# Designing a minibinder against a DUF309 domain-containing protein

The target is a DUF309 domain-containing protein from Intrasporangiaceae.

Target sequence: MSEIDHRRLGVDLYNATWDLLEQTDRSPEDDDEMLARAHASMYHWGRYDGVQPENMGRGHWLVSRVHAVLGQPDAAAYHAARYVTIARGGAGEPWDLAAALEASARAAGLGGDFEAADRFEAEAREVLATMDDPEDREVVEKDLATLPQRP

Starting binder: QRTADMTEAELDALAAELDPYGRAALAMFRAVRRGTPTDEDVEFARAHMRRIRHSPELRPIYKAVMRLHRDGHDLSPRGRAIVEALEADR

Computed backbone of the complex, before any changes:
């Protein structure tokens, strides 16, 4: 029996979640599968002996985005906050904290808390202003442009 | 080391660590750099731009294509279409 390759499963399930995120006509069963894949990806990263904190943070980002797409702002907010904690601990690249704050802003806006969303967006933009890599800034700026709008 | 600066041998080594989507994205970058992207490369970029930007393993490839453009690399018409697809606000 081959040993379980947890890192490979973490990577493959992350990509398999995107197969579903890219669909515009998901059934309820597809939605269930998408959420299961996102959590399973993070689970397998957690089982990998070589895991780094940023791997777990990026897993939380995917779970947060899936919950946001499914209209579940409280769960999206929880996972975005877990990513913020990991990134503020110094894990990963400078873009990780900006992406985590963008995910927090998205979740807050979906939940109707636009004052919190504004605070998260402002903090994300402060992080972006300190970053040297223009392509990394652009990715987060594009996500910020799609934040939920005030009614 | 930035993906945009890798030799073909270094890119072969990177491809071995990627899944099928990552290998297709890397092939797209290599084709853009060579000036020979296909219609399939353009369609791949259009279909998967958000995945390419947001996957930690694919993000360096997104950055490599955008870096070619930022640095003034002479892009074919399909290369420009790929950059436009990756820049799309969606």
């Amino acid at each position: 029996m081959s040993e379980i390759d947890h890192r490979r499963l973490g990577v493959d399930l992350y990509n398999a979640t995107w197969d579903l995120l890219e669909q515009t006509d998901r059934s309820p069963e597809d939605d269930d599968e998408m959420l299961a894949r996102a959590h399973a990806s993070m689970y397998h990263w957690g089982r990998y002996d070589g895991v780094q904190p940023e791997n777990m943070g990026r897993g939380h980002w995917l779970v947060s985005r899936v919950h946001a797409v499914l209209g579940q702002p409280d769960a999206a907010a929880y996972h975005a906050a877990r990513y913020v904690t990991i990134a503020r601990g110094g894990a990963g690249e400078p873009w990780d904290l900006a992406a985590a704050l963008e995910a927090s802003a998205r979740a807050a806006g979906l939940g109707g808390d636009f004052e919190a969303a504004d605070r998260f967006e402002a903090e994300a933009r402060e992080v972006l202003a300190t970053m040297d890599d223009p392509e990394d800034r652009e990715v987060v700026e594009k996500d910020l442009a799609t934040l939920p709008q005030r009614p | 080391q930035r993906t945009a600066d890798m030799t073909e041998a270094e890119l072969d080594a990177l491809a071995a660590e990627l899944d099928p989507y990552g290998r297709a994205a890397l092939a797209m970058f290599r084709a853009v750099r060579r000036g020979t992207p296909t219609d399939e490369d353009v369609e791949f970029a259009r279909a998967h731009m958000r995945r390419i930007r947001h996957s930690p393993e694919l993000r360096p490839i997104y950055k490599a294509v955008m870096r070619l453009h930022r640095d003034g690399h002479d892009l074919s018409p399909r290369g420009r279409a790929i950059v436009e697809a990756l820049e799309a606000d969606r």

All structures and outcomes here are computed predictions, and none was measured by experiment.

Variant 1. With Y21P and D89V, the binder ranks better than the starting design. Y21, in its second helix, gives up a hydrogen bond to target D19, while loop position 89 only grazes target K142, A145 and T146 with either side chain. These contacts do not explain the gain. Both mutations are carried forward in the working design.

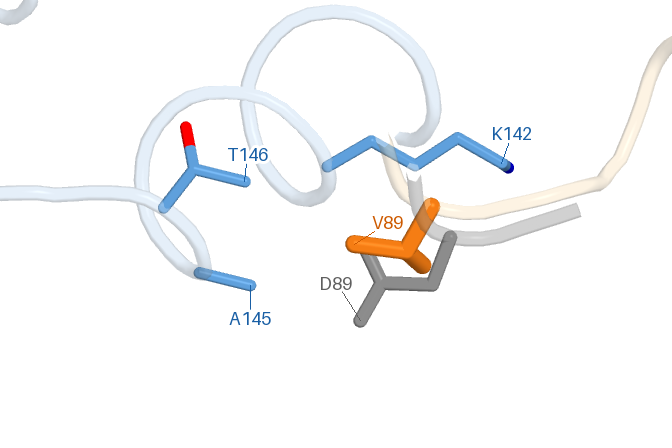
Binder D89V beside target K142, A145 and T146, with the old side chain gray, the new one orange and target residues blue. These views use one predicted model apiece and draw its polar contacts as dashes; the text goes by what most predictions agree on, which may be fewer bonds.

Variant 2. H48F and R70D together rank far worse, and no reliable bound structure is predicted. In the working design, H48 in helix 3 hydrogen-bonds to target E22, and R70 in helix 4 forms salt bridges with target E135 and E138. Phenylalanine cannot make that hydrogen bond and aspartate reverses the charge, so either could be responsible.

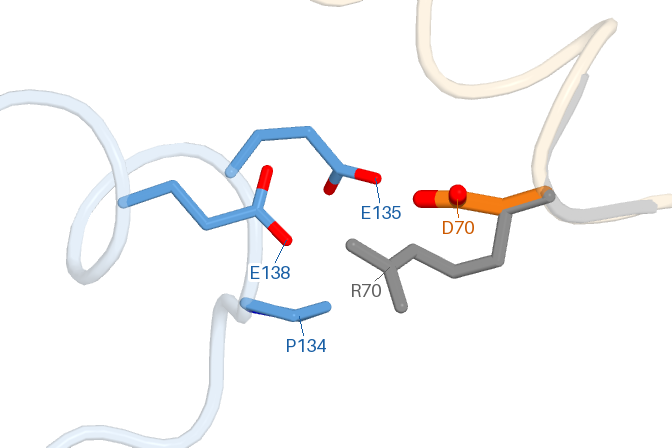
Binder R70D laid onto the working design's pose, near target P134, E135 and E138.

Variant 3. E87S comes out ahead in the prediction and joins the working design. Glutamate and serine alike only brush target K142 from helix 5, so direct contacts offer no explanation. Removing a negative charge near an acidic stretch of the target may help.

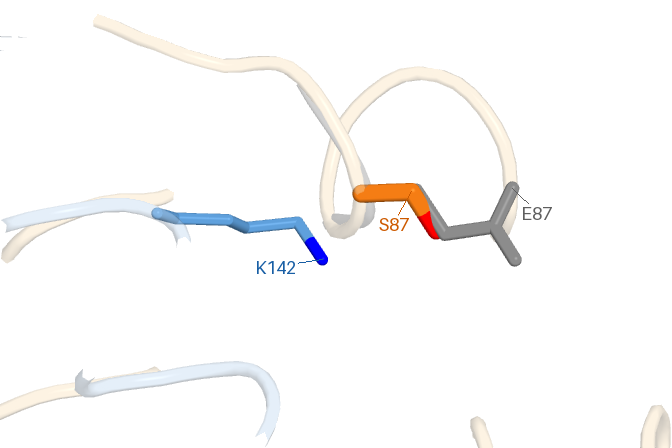
Binder E87S next to target K142.

Variant 4. Pairing Y62R with M66I in helix 4 puts the design far behind. Position 62 trades packing against target V139 for a salt bridge with E138, and isoleucine loosens methionine's contact with target E135. Binder R70 also loses target P134 and E138, suggesting that the new arginine competes with it for a partner.

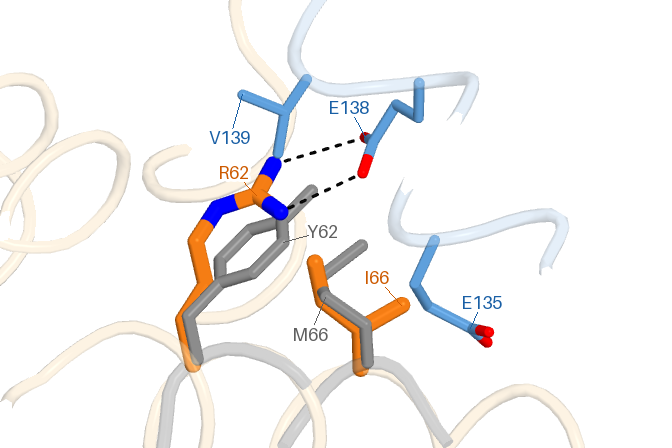
Binder Y62R and M66I with target E135, E138 and V139.

Variant 5. On its own, R70E ranks worse. Arginine rests against target P134 and pairs with E135 and E138, whereas glutamate places a negative charge beside those two acids. Attraction turning into repulsion is the likely cost. Binder M66 also slips off target E135.

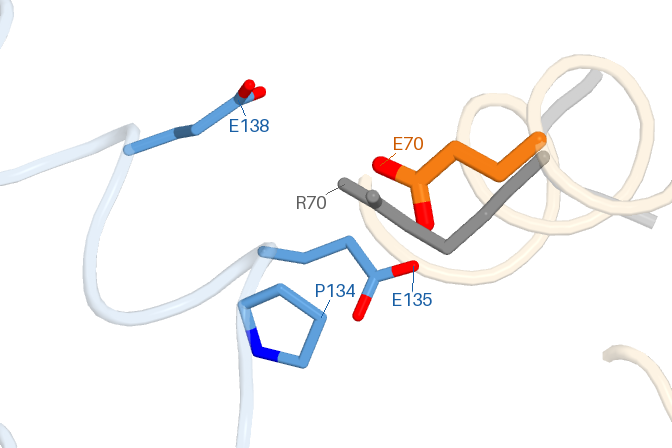
Binder R70E facing target P134, E135 and E138.

Variant 6. P56A, in the loop between helices 3 and 4, comes out far behind. The proline ring lies against target Y14 and R58, while alanine makes no lasting contact. Proline probably contributes both packing surface and loop rigidity, and new hydrogen bonds from binder R50 and H54 do not make up for its loss.

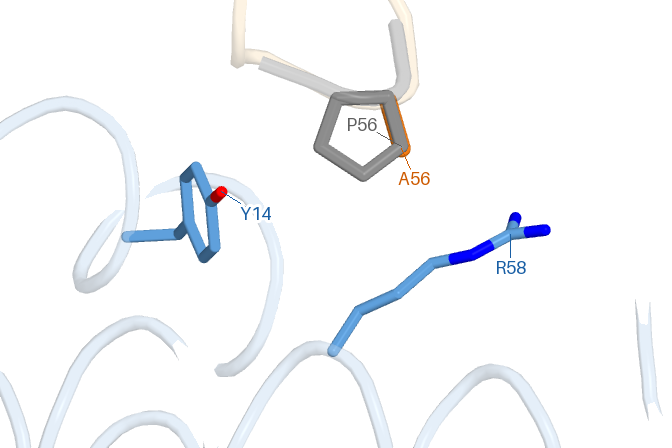
Binder P56A beside target Y14 and R58.

Variant 7. The combination of R53W and R67Q ranks worse. Tryptophan in helix 3 still lies against target V139 and K142, but glutamine in helix 4 cannot keep R67's salt bridge with target E135. Each mutation removes a positive charge near an acidic surface, so both may contribute.

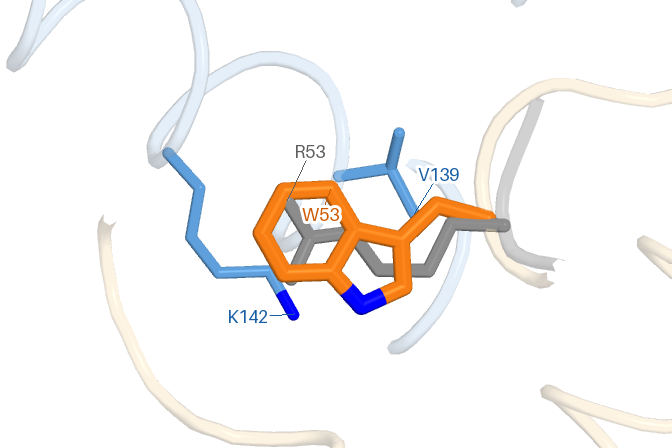
Binder R53W with target V139 and K142.

Variant 8. H54M with K63R comes out behind. In helix 3, methionine preserves the packing against target W18 and W61 but lacks histidine's hydrogen bond to target D143. In helix 4, arginine keeps the salt bridge to target D136 and exchanges D133 for E93. The missing hydrogen bond is a plausible cause, though neither mutation is tested alone.

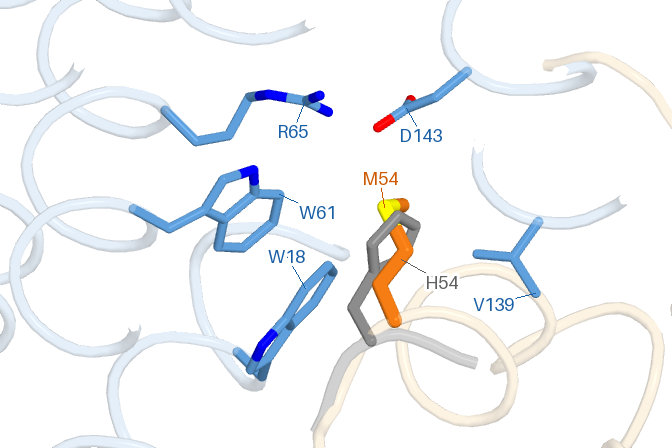
Binder H54M among target W18, W61, R65, V139 and D143.

Variant 9. Two loop mutations, P56V and E57D, give a design that ranks worse. Valine reaches target Y14 but loses R58, and position 57 stays at the fringe near target V11. The drop is smaller than with P56A, which would fit valine replacing part of proline's packing.

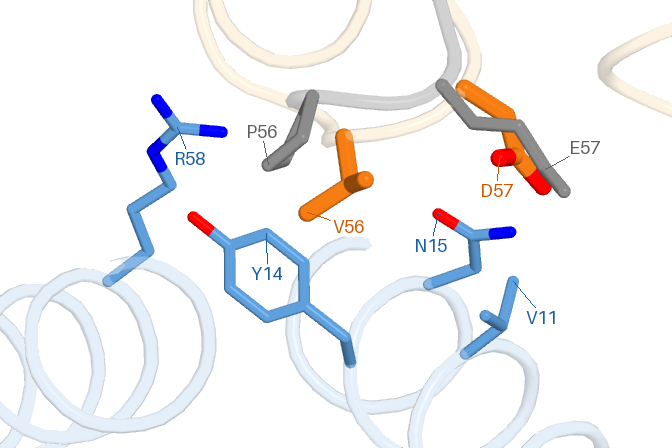
Binder P56V and E57D near target V11, Y14, N15 and R58.

Variant 10. R70F plus S87W falls behind in the prediction. Tryptophan adds packing against target E138 and K142 and a backbone hydrogen bond to K142. Phenylalanine, however, gives up R70's salt bridges and its contact with target P134. The added surface seems not to repay the lost charge pairing.

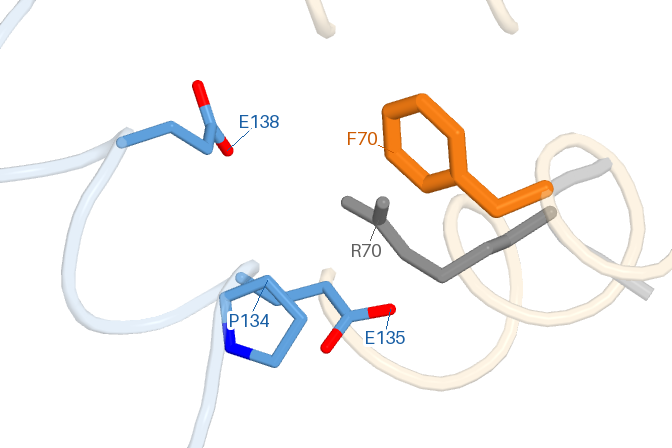
Binder R70F beside target P134, E135 and E138.

Variant 11. S87T ranks worse. The threonine gains a backbone hydrogen bond with target K142, but binder R70 loses its salt bridge to target E138. One extra methyl group may thus disturb a more useful interaction elsewhere.

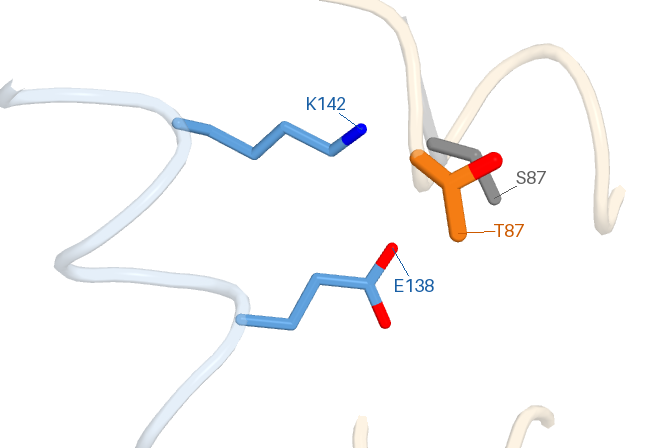
Binder S87T with target E138 and K142.

Variant 12. H48Y and S55M come out far behind, with no dependable placement on the target. Tyrosine may be too large to reproduce H48's contact with target E22, and methionine may crowd the loop where S55 skims target Y14. Without a trustworthy structure, both ideas remain guesses.

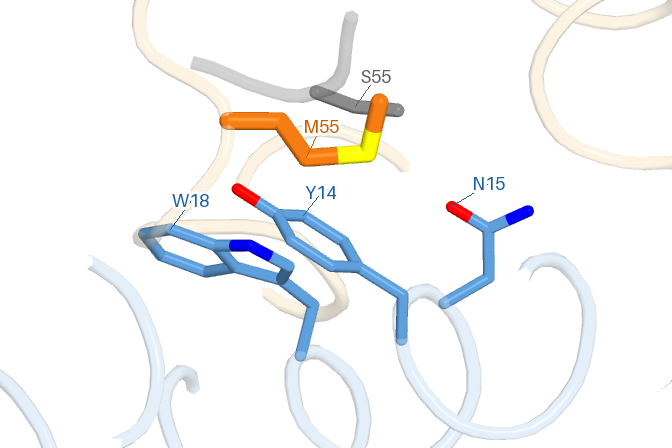
Binder S55M laid onto the working design's pose, near target Y14, N15 and W18.

Variant 13. With R51K and R70M, the design ranks worse. R51 in helix 3 forms salt bridges with target D19 and E22, and lysine retains only the one to D19. Binder H48 also loses target E22, while uncharged M70 hardly reaches target E135. Reduced pairing at both acidic patches probably accounts for the result.

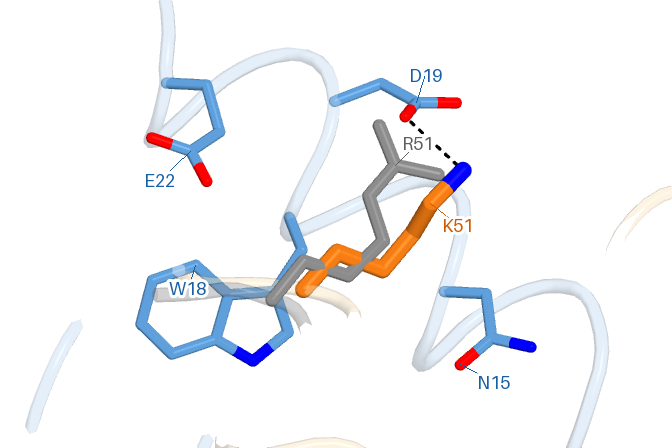
Binder R51K facing target N15, W18, D19 and E22.

Variant 14. The single mutation K63N comes out behind. Lysine makes salt bridges with target D133 and D136. The shorter, neutral asparagine still contacts target E135 but offers only a hydrogen bond to D136 in their place, which suggests that reach and positive charge matter here.

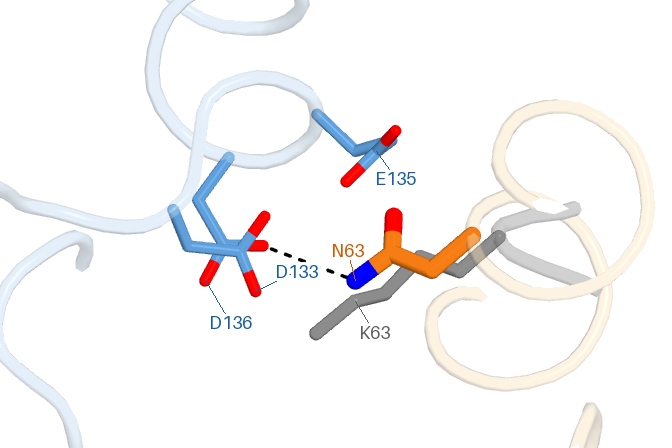
Binder K63N with target D133, E135 and D136.

Variant 15. Combining R51Q with K63R ranks far worse. Glutamine hydrogen-bonds to target N15 and stays against W18, but forfeits the salt bridges to D19 and E22. Binder R50 picks up target E22 as binder H48 lets it go, and R63 again swaps target D133 for E93. The steeper fall than in variant 13 fits a need for charge at position 51, although the accompanying mutations differ.

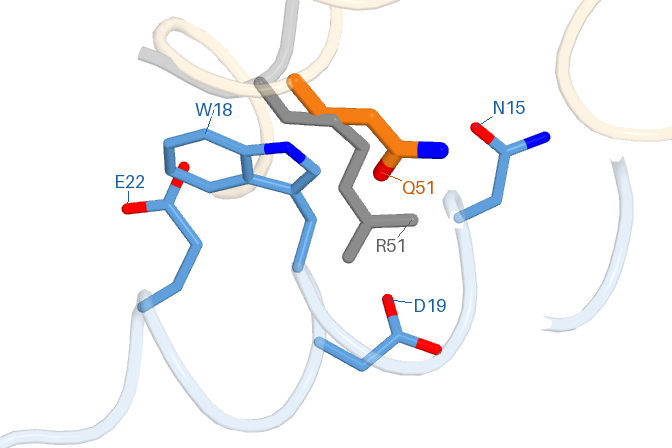
Binder R51Q beside target N15, W18, D19 and E22.

Variant 16. R59W and M66G, both in helix 4, leave the design far behind, and its binding mode becomes uncertain. In the working design, R59 lies against target W95 and V139 and pairs with D136, while M66 rests on target E135. Tryptophan cannot form that salt bridge, and glycine removes a side chain and may destabilize the helix.

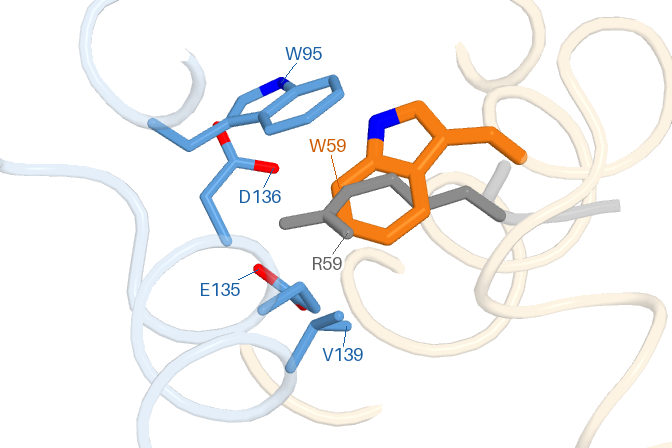
Binder R59W with target W95, E135, D136 and V139.

Variant 17. R50Q with S55T ranks better, and both are kept. Glutamine in helix 3 maintains arginine's packing against target W18, and threonine in the loop now sits against target Y14, which serine only skimmed. Binder H54 regains a backbone hydrogen bond to target Y14 while losing its packing against D143. A closer fit around Y14 may explain the gain, but neither mutation can take the credit alone.

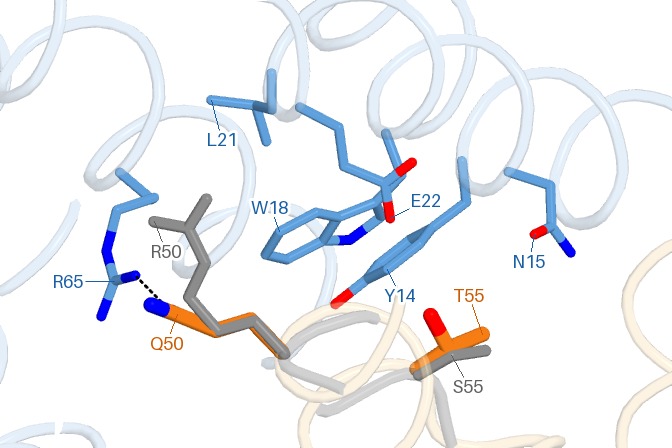
Binder R50Q and S55T among target Y14, N15, W18, L21, E22 and R65.

The best design overall is variant 17, which carries Y21P, R50Q, S55T, E87S and D89V and ranks far better than the start, with a confidently predicted interface.

Final binder: QRTADMTEAELDALAAELDPPGRAALAMFRAVRRGTPTDEDVEFARAHMQRIRHTPELRPIYKAVMRLHRDGHDLSPRGRAIVEALSAVR

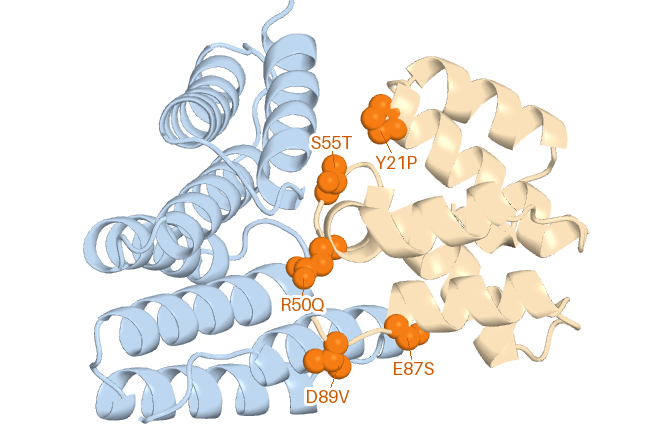
The final complex, with the target pale blue, the binder pale orange and the side chains that differ from the start as orange spheres.

The predictions favor a binder that meets the target's two acidic patches with long, positive side chains. On helix 3, R51 pairs with target D19 and E22, supported by a hydrogen bond from binder H48. On helix 4, R59, K63, R67 and R70 cover target D133, E135, D136 and E138.

Between the patches, the predictions favor close packing. Histidine at binder position 54 lies against target W18 and W61 while hydrogen-bonding to D143. Compact threonine and proline at 55 and 56 fit against target Y14, and binder R53 and Y62 cover target V139. A neutral glutamine suffices at binder position 50, and serine fares best of the residues tried at 87.

The changes to avoid are removing or reversing the charges that pair with the acidic patches, replacing the loop proline, and accepting a new contact at the expense of R70's salt bridges. Larger aromatic residues at binder positions 48 and 59 also look risky in the predictions, though they appear only alongside other mutations.